Designing an antibody Fv against a CopC domain protein

The target is a CopC domain-containing protein from a Candidatus Rokubacteria bacterium: MTALVLLPVEVGAHAFVRRTEPRMSANLAESPSQVRIWFDGPVERMYLDVRVESEDKRRVDKTDARLNPDDDTLVEVGLPRLPPGRYRVFWSVVARDGHKREGSFSFLVK

The starting antibody Fv is: VH: EVQLQQSGAELVRAGSSVKMSCKASGYTFTVSSINWVKQRPGQGLEWIGYILPKHDWIKYNEKFKGKTTLTVDKSSSTAYMQLRSLTSEDSAVYFCARTELLKTRTAMEYWGQGTTLTVSS VL: DIQMTQTTSSLSASLGDRVTISCRASQDINGYLNWYQQKPDGTVKLLIYYASKLHSGVPSRFSGSGSGTDYSLTISNLEQEDIATYFCQQNLSSPQTFGGGTKLEIK

The predicted pose of the binder on its target:
Amino acid sequence: MTALVLLPVEVGAHAFVRRTEPRMSANLAESPSQVRIWFDGPVERMYLDVRVESEDKRRVDKTDARLNPDDDTLVEVGLPRLPPGRYRVFWSVVARDGHKREGSFSFLVK
Amino acid sequence: EVQLQQSGAELVRAGSSVKMSCKASGYTFTVSSINWVKQRPGQGLEWIGYILPKHDWIKYNEKFKGKTTLTVDKSSSTAYMQLRSLTSEDSAVYFCARTELLKTRTAMEYWGQGTTLTVSS
Amino acid sequence: DIQMTQTTSSLSASLGDRVTISCRASQDINGYLNWYQQKPDGTVKLLIYYASKLHSGVPSRFSGSGSGTDYSLTISNLEQEDIATYFCQQNLSSPQTFGGGTKLEIK
């Protein structure tokens, strides 16, 4: 077997995505009120960004991305009520080991 | 001893640009962010943004995003802030301040002495 | 954005007094609240971080308290060198924001 990883995960590095809400590639019946991203390790509070774009590349999130005050592995950003459509989440963090990590995923609002 | 030495006072014409500097010493420059803070005469403090030299990561307060450009020169441990299209609203004292990376309860621990900018019409 | 409010813009007190300066956030900031001192010559220094922790080299007559949306800075045994403007600042989320400041004068 030559394929070791189906997602961009670096073995032995911290701050890879463990879970998201919405889930990657989810088809949602209702507009989510926020995006939540759980990392496999702690990330820095002041060195993060999460933006959400509509299919036509307009930024739609509330520009309030933050590390959850009670969980230093959980990054959140607020969303307004979104019309039906496809959305892409772009995220950047600094892991507690000092390395920058970034990625993206999508979801659909029916 | 951590020190942030800022460039001298500037008197510039409206419509022009200015670039001020903040030279850091006494710590490892790349592992801390440099914040920039504006204070108009007799007024409070406004956070402009920060730059983290290790990653060239820049975060702006949206209020300043079209006004300012933050850069660093790692070889001289110097951070720069450029302000463009100057108006009288830009007349202020500008501070640089260090926040250490890898601290969970970070603050602007050390401040430069400030650079006074006066914009003339 | 999280708004920080210091309703008292200036106050006067006598040497040796205990002074309390208040700061209110527009939403819960979970103790991510710092206090800064700006001397009359413009010099700014960190006093308190994370609501109540004393920065290195700061005299013990300074203390911070509070939680949620309400925070305060207390200066005991007021000294001449404490003439300054005091700013609170939240660093829970971007943009980091400051209170309007409280100018302290000695009678």

The site centers on a target loop running from Glu44 to Tyr47. Around it lie strand residues including Leu48, Asp49, Val94 and Lys100, and loop residues between Arg59 and Pro69. Antibody residues carry H: or L: for the heavy or light chain, while target residues have no prefix. Numbering is sequential along each chain. All structures and binding effects here are computed, and none is measured.

The first design changes H:His55 to Leu, H:Trp57 to Leu, H:Thr99 to Ile and L:Asn91 to Asp. In CDR-H2, the histidine hydrogen bonds to the Gly98 backbone and the tryptophan covers a patch including Tyr47, Leu48 and Val94. The other two only graze the central loop. The calculation favors the combination, making it the current lead. H:Leu55 rests against Val94 and Lys100, while H:Leu57 reaches only Lys100. No single substitution can take the credit.

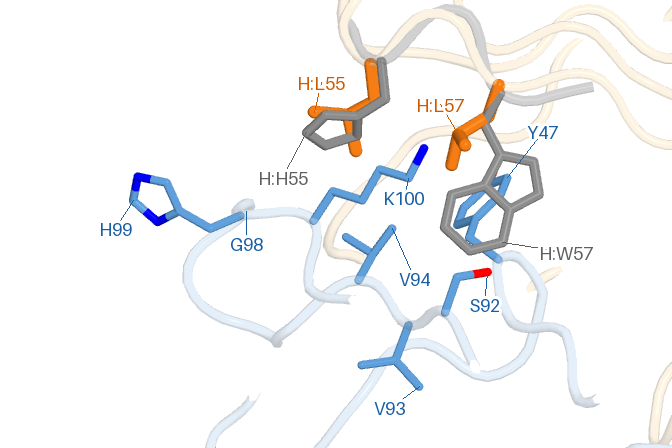
H:Trp57 to Leu and H:His55 to Leu near Tyr47, Val94 and Lys100, with old side chains gray, new ones orange and target residues blue. Only one of the repeated predictions is pictured each time, with dashes for its possible hydrogen bonds; only those that persist from model to model count as bonds in the text.

Next come H:Ser33 to Thr in CDR-H1 and H:Leu101 to Glu in CDR-H3. The serine hydrogen bonds to Tyr47, and the leucine lies against Glu44 and Tyr47. The pair is expected to reduce affinity greatly, and no reliable complex emerges. Repulsion from Glu44 or crowding at Tyr47 could be responsible.

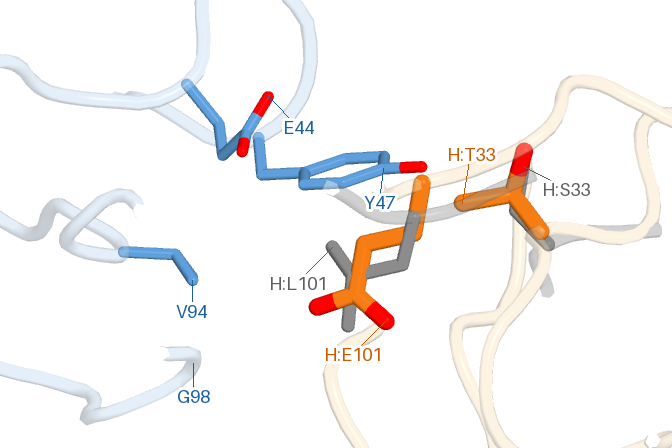
H:Leu101 to Glu and H:Ser33 to Thr near Glu44 and Tyr47.

Another design changes the same Tyr47 partner, H:Ser33, to Arg, along with L:Ser94 to Asp at a CDR-L3 position without a lasting contact. It is strongly disfavored, and its placement is uncertain. Both replacements for H:Ser33 are larger, suggesting limited room, though neither is tested alone.

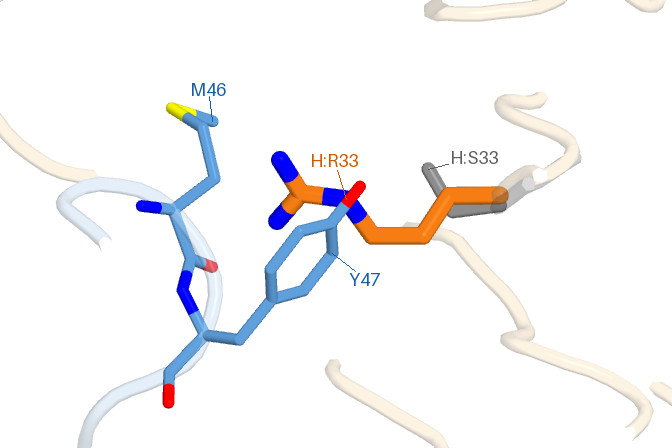
H:Ser33 to Arg, overlaid on the earlier pose beside Met46 and Tyr47.

In CDR-H2, H:Tyr50 to Met accompanies H:Lys59 to Trp. The tyrosine bonds to the Met46 backbone and touches Tyr47, while the lysine brushes Leu48. Predicted affinity falls sharply. There is no dependable structure to inspect, but methionine lacks the bonding hydroxyl and tryptophan may be too bulky.

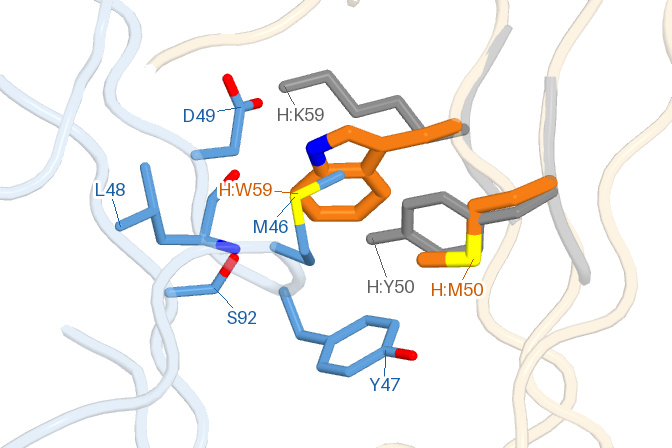
H:Tyr50 to Met and H:Lys59 to Trp, overlaid on the earlier pose near Met46, Tyr47 and Asp49.

H:Lys59 to Ile revisits that light touch on Leu48, while L:Leu92 to Asp replaces a residue resting on Pro69. The calculation heavily disfavors them and cannot settle on a complex. Putting a carboxylate against a nonpolar proline ring is one plausible cost.

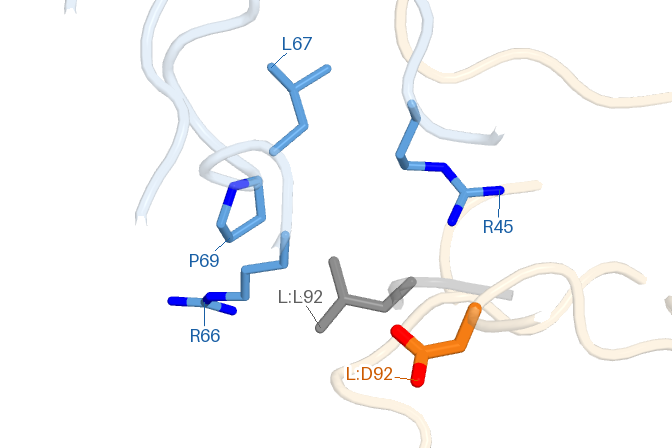
L:Leu92 to Asp near Arg66 and Pro69.

H:Thr106 to Pro alters a single CDR-H3 residue lying against Met46. It is expected to enhance affinity and is carried forward. Proline keeps that contact, and elsewhere H:Lys59 gains a salt bridge to Asp49. Because its ring restricts the backbone, proline may hold the loop in a suitable shape.

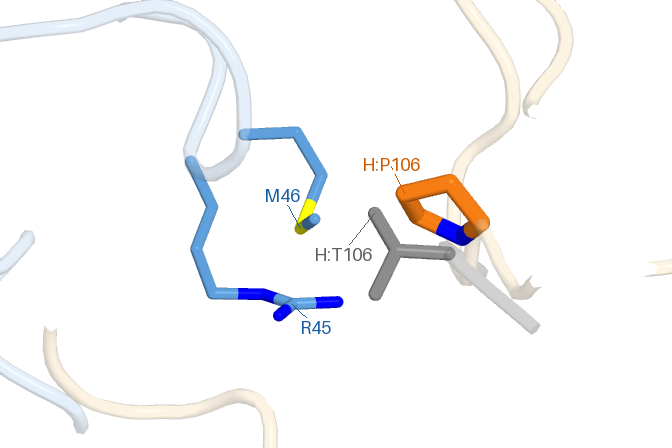
H:Thr106 to Pro beside Arg45 and Met46.

The next design combines H:Leu55 to Thr, H:Leu57 to Ile, L:Ser94 to Gly and L:Gln96 to Gly. Both leucines touch Lys100, the serine pairs backbones with Ala65, and the glutamine grazes Met46. The result is strongly disfavored, with no trustworthy pose. Two glycines may loosen CDR-L3, and side chains that branch close to the backbone may fit CDR-H2 poorly.

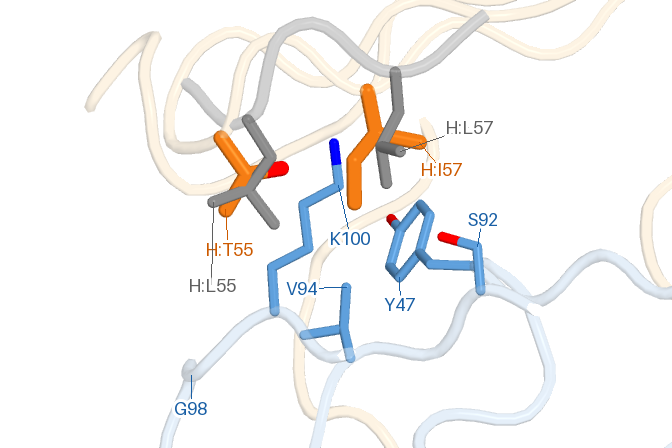
H:Leu55 to Thr and H:Leu57 to Ile near Val94 and Lys100.

H:Leu55 to His restores the original residue where leucine meets Val94 and Lys100, and L:Gln96 to Val changes a marginal Met46 contact. A large loss of affinity is predicted. Histidine regains its Gly98 bond and valine meets Met46, but the pose shifts, separating H:Leu57 from Lys100 and breaking a bond from H:Lys59 to Leu48. Those losses may outweigh the local gains.

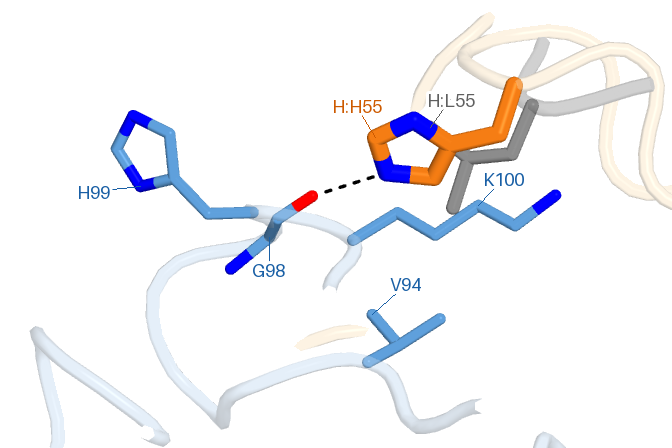
H:Leu55 to His near Val94, Gly98 and Lys100.

Now consider H:Leu57 to Phe with H:Ile99 to Met. The leucine touches only Lys100, and the isoleucine bonds through its backbone to Tyr47. This design is favored and becomes the current lead. Phenylalanine spreads over Tyr47, Leu48, Ser92, Val94 and Lys100, while methionine adds packing against Met46 and Tyr47. Burying more nonpolar surface probably compensates for losing the Asp49 salt bridge.

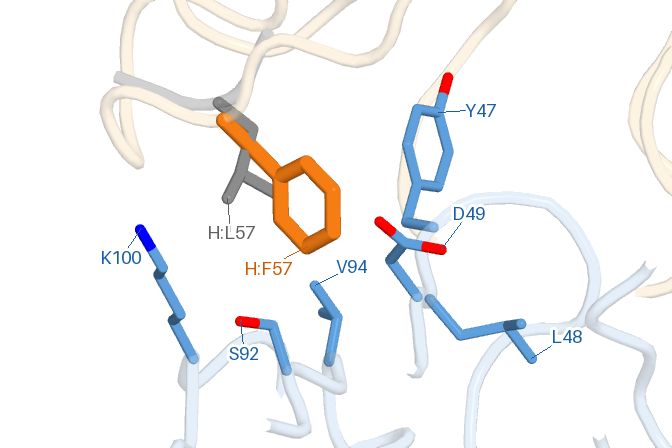
H:Leu57 to Phe near Tyr47, Leu48, Val94 and Lys100.

H:Thr104 to Lys, L:Gly31 to Lys, L:Asp91 to Asn and L:Pro95 to Arg together make the antibody more positive. The first two positions have no stable contact, the aspartate touches Met46, and the proline skims Thr63. Predicted affinity is essentially unchanged, so the current lead stays. L:Arg95 bonds to Thr63, but L:Ser93 loses its bond to Asp64, and such exchanges may cancel.

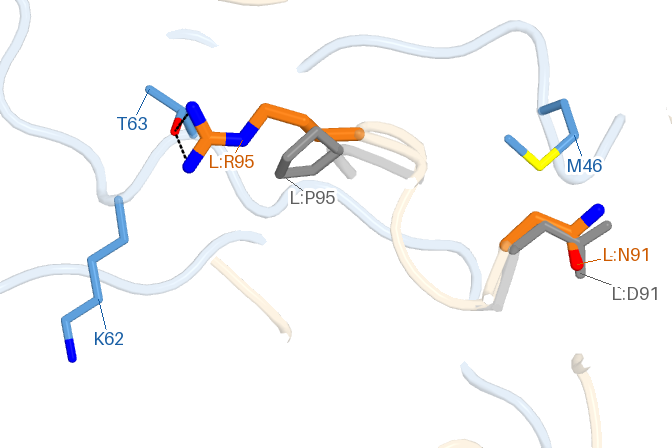
L:Asp91 to Asn and L:Pro95 to Arg near Met46 and Thr63.

H:Leu55 to Gln is paired with L:Ser93 to Leu. The leucine sits against Val94 and Lys100, and the serine bonds to the Asp64 backbone. The calculation strongly disfavors this pair. Glutamine bonds to Gly98 but leaves Val94, while CDR-L3 meets Arg66 and loses contacts with Asp64, Ala65 and Pro69. A Gly98 bond again seems a poor trade, although the light chain could explain the loss.

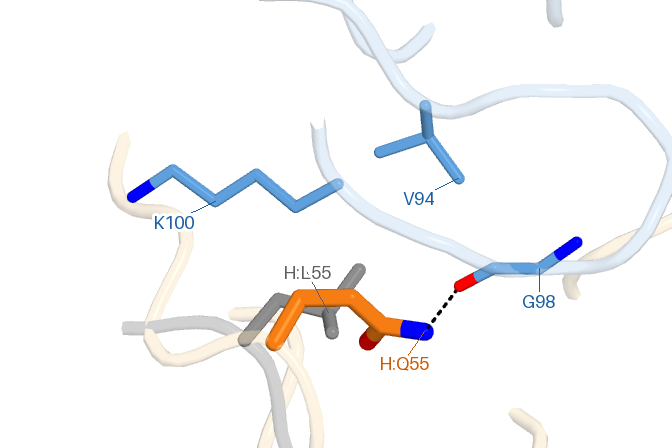
H:Leu55 to Gln near Val94, Gly98 and Lys100.

The following design makes H:Met99 to Ile, H:Lys103 to Ser, L:Asn30 to Tyr and L:Lys53 to Arg. The methionine contacts Met46 and Tyr47, H:Lys103 grazes Glu44, the asparagine touches Pro69, and L:Lys53 has no regular partner. The set is expected to reduce affinity. Tyrosine still reaches Pro69, but isoleucine gives up the methionine's packing, the likeliest cause.

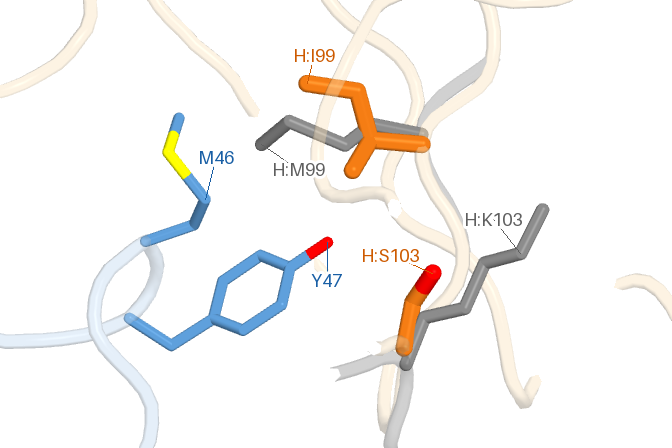
H:Met99 to Ile and H:Lys103 to Ser, shown with Met46 and Tyr47.

H:Met99 to Tyr and L:Asn30 to Ile probe the same contacts with the central loop and Pro69. Here the predicted loss is large. Isoleucine keeps Pro69, but tyrosine touches only Met46, and H:Pro106 loses its hold on that residue. A rigid ring may not fit where flexible methionine does.

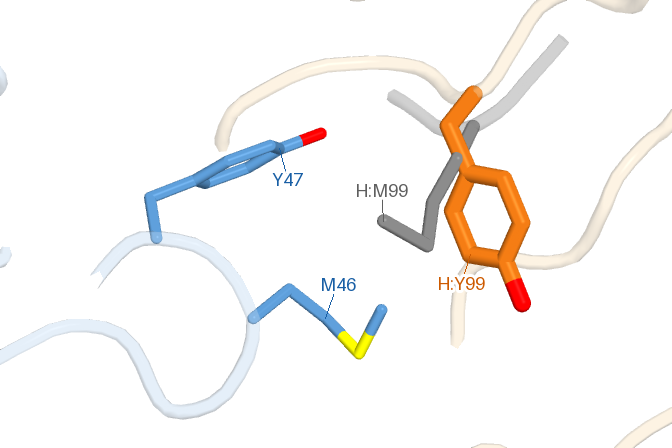
H:Met99 to Tyr beside Met46 and Tyr47.

L:Asn30 to Tyr is then tested alone, at the CDR-L1 contact with Pro69. The calculation is about neutral, and the substitution is not kept. The contact persists, and this tolerance suggests that the earlier loss involving L:Tyr30 comes from its companion substitutions.

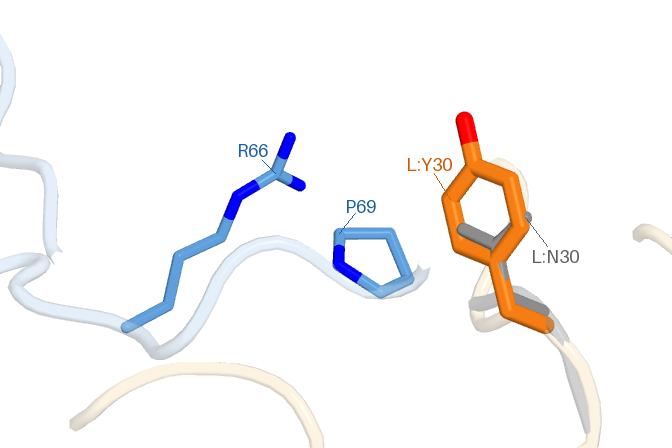
L:Asn30 to Tyr near Arg66 and Pro69.

H:Ser32 to Tyr and H:Thr104 to Lys replace two residues with no persistent target contact. They are expected to enhance affinity, and both join the current lead. Tyrosine finds no steady partner, lysine only brushes Arg45, and framework H:Glu62 now meets Arg59. These contacts do not clearly explain the gain.

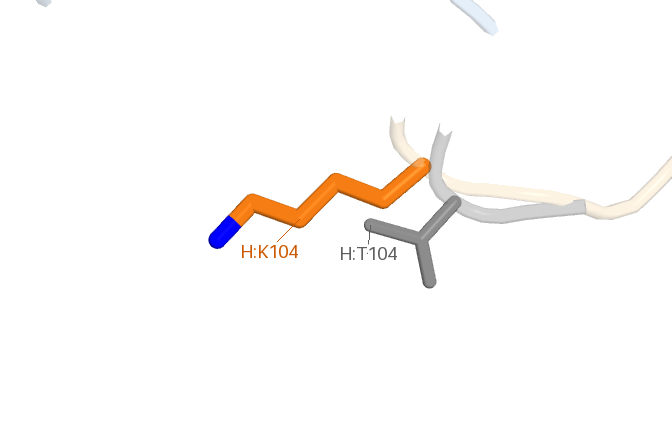
H:Thr104 to Lys, with no target residue close enough to draw.

H:Glu100 to Val changes a CDR-H3 residue whose backbone bonds to Tyr47. This lone substitution is strongly disfavored. The bond survives, so the contacts offer no explanation; perhaps glutamate supports the loop's shape or charge balance.

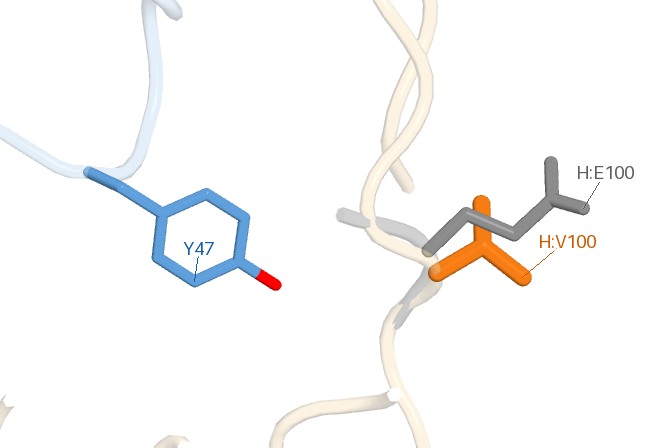
H:Glu100 to Val beside Tyr47.

In the light chain, L:Asn30 to Gln comes with L:Ser94 to Arg. The asparagine touches Pro69, while the serine lies against Asp64 and pairs backbones with Ala65. Affinity is expected to drop steeply. Glutamine retains Pro69, but arginine trades its position's old partners for Asp49 and the backbones of Met46 and Leu48. H:Lys59 loses its own Leu48 bond, suggesting that the long side chain disrupts an existing network.

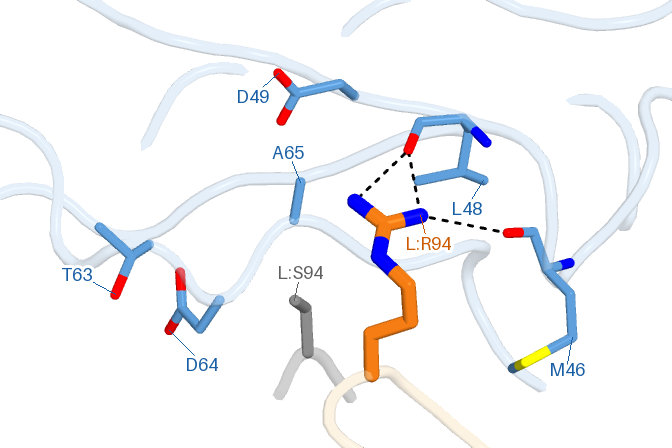
L:Ser94 to Arg among Met46, Leu48, Asp49, Asp64 and Ala65.

L:Gly31 to Lys and L:Pro95 to Ser change a residue with no stable contact and one that skims Thr63. The calculation favors the pair, and both are kept. Neither gains a contact itself, but L:Asp1 now bonds to Lys62 and Thr63, and H:Lys59 recovers its Asp49 salt bridge. Removing proline may let the light chain settle differently, though the effect is not isolated.

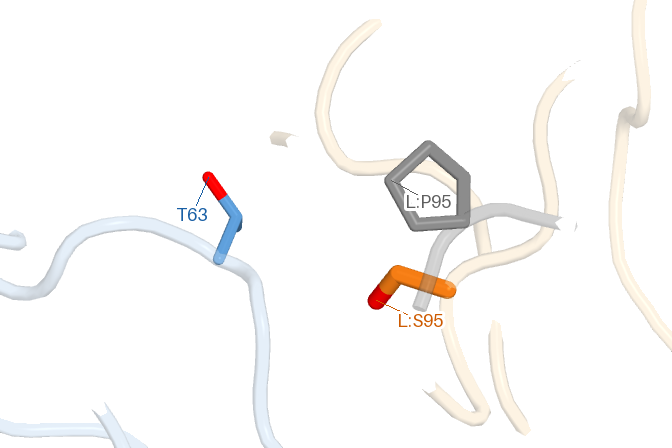
L:Pro95 to Ser beside Thr63.

This design is the best overall, with predicted affinity far above that of the start: VH: EVQLQQSGAELVRAGSSVKMSCKASGYTFTVYSINWVKQRPGQGLEWIGYILPKLDFIKYNEKFKGKTTLTVDKSSSTAYMQLRSLTSEDSAVYFCARMELLKKRPAMEYWGQGTTLTVSS VL: DIQMTQTTSSLSASLGDRVTISCRASQDINKYLNWYQQKPDGTVKLLIYYASKLHSGVPSRFSGSGSGTDYSLTISNLEQEDIATYFCQQDLSSSQTFGGGTKLEIK

It carries H:Tyr32, H:Leu55, H:Phe57, H:Met99, H:Lys104, H:Pro106, L:Lys31, L:Asp91 and L:Ser95.

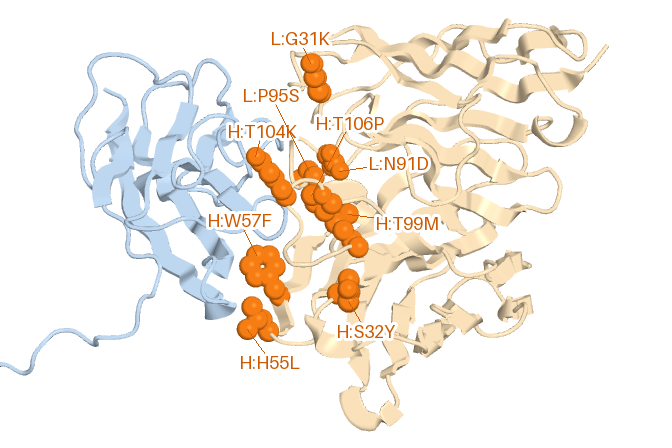
The final complex, with the target pale blue, the antibody pale orange and side chains that differ from the start as orange spheres.

For this target, the predictions favor a close, largely nonpolar enclosure of Met46 and Tyr47: flexible methionine at H:99, proline at H:106 and leucine retained at H:101, with hydrogen bonds from small H:Ser33 and aromatic H:Tyr50. Over the strand surface at Val94 and Lys100, they favor leucine at H:55 and phenylalanine at H:57. CDR-L3 fares best with L:Leu92 against Pro69 and small serines at L:93 and L:94 along Asp64 and Ala65. Complementary charges complete the modelled interface, pairing H:Lys59 with Asp49, H:Glu62 with Arg51 and Arg59, and L:Asp91 with Arg45.

The predictions argue against valine in place of H:Glu100. Less directly, since these substitutions come in combinations, they discourage bulk at H:33, L:93 and L:94, polar residues at H:55, tyrosine at H:99, and acids facing Glu44 or Pro69. They give little reason to add a hydrogen bond or salt bridge at the expense of the surrounding fit.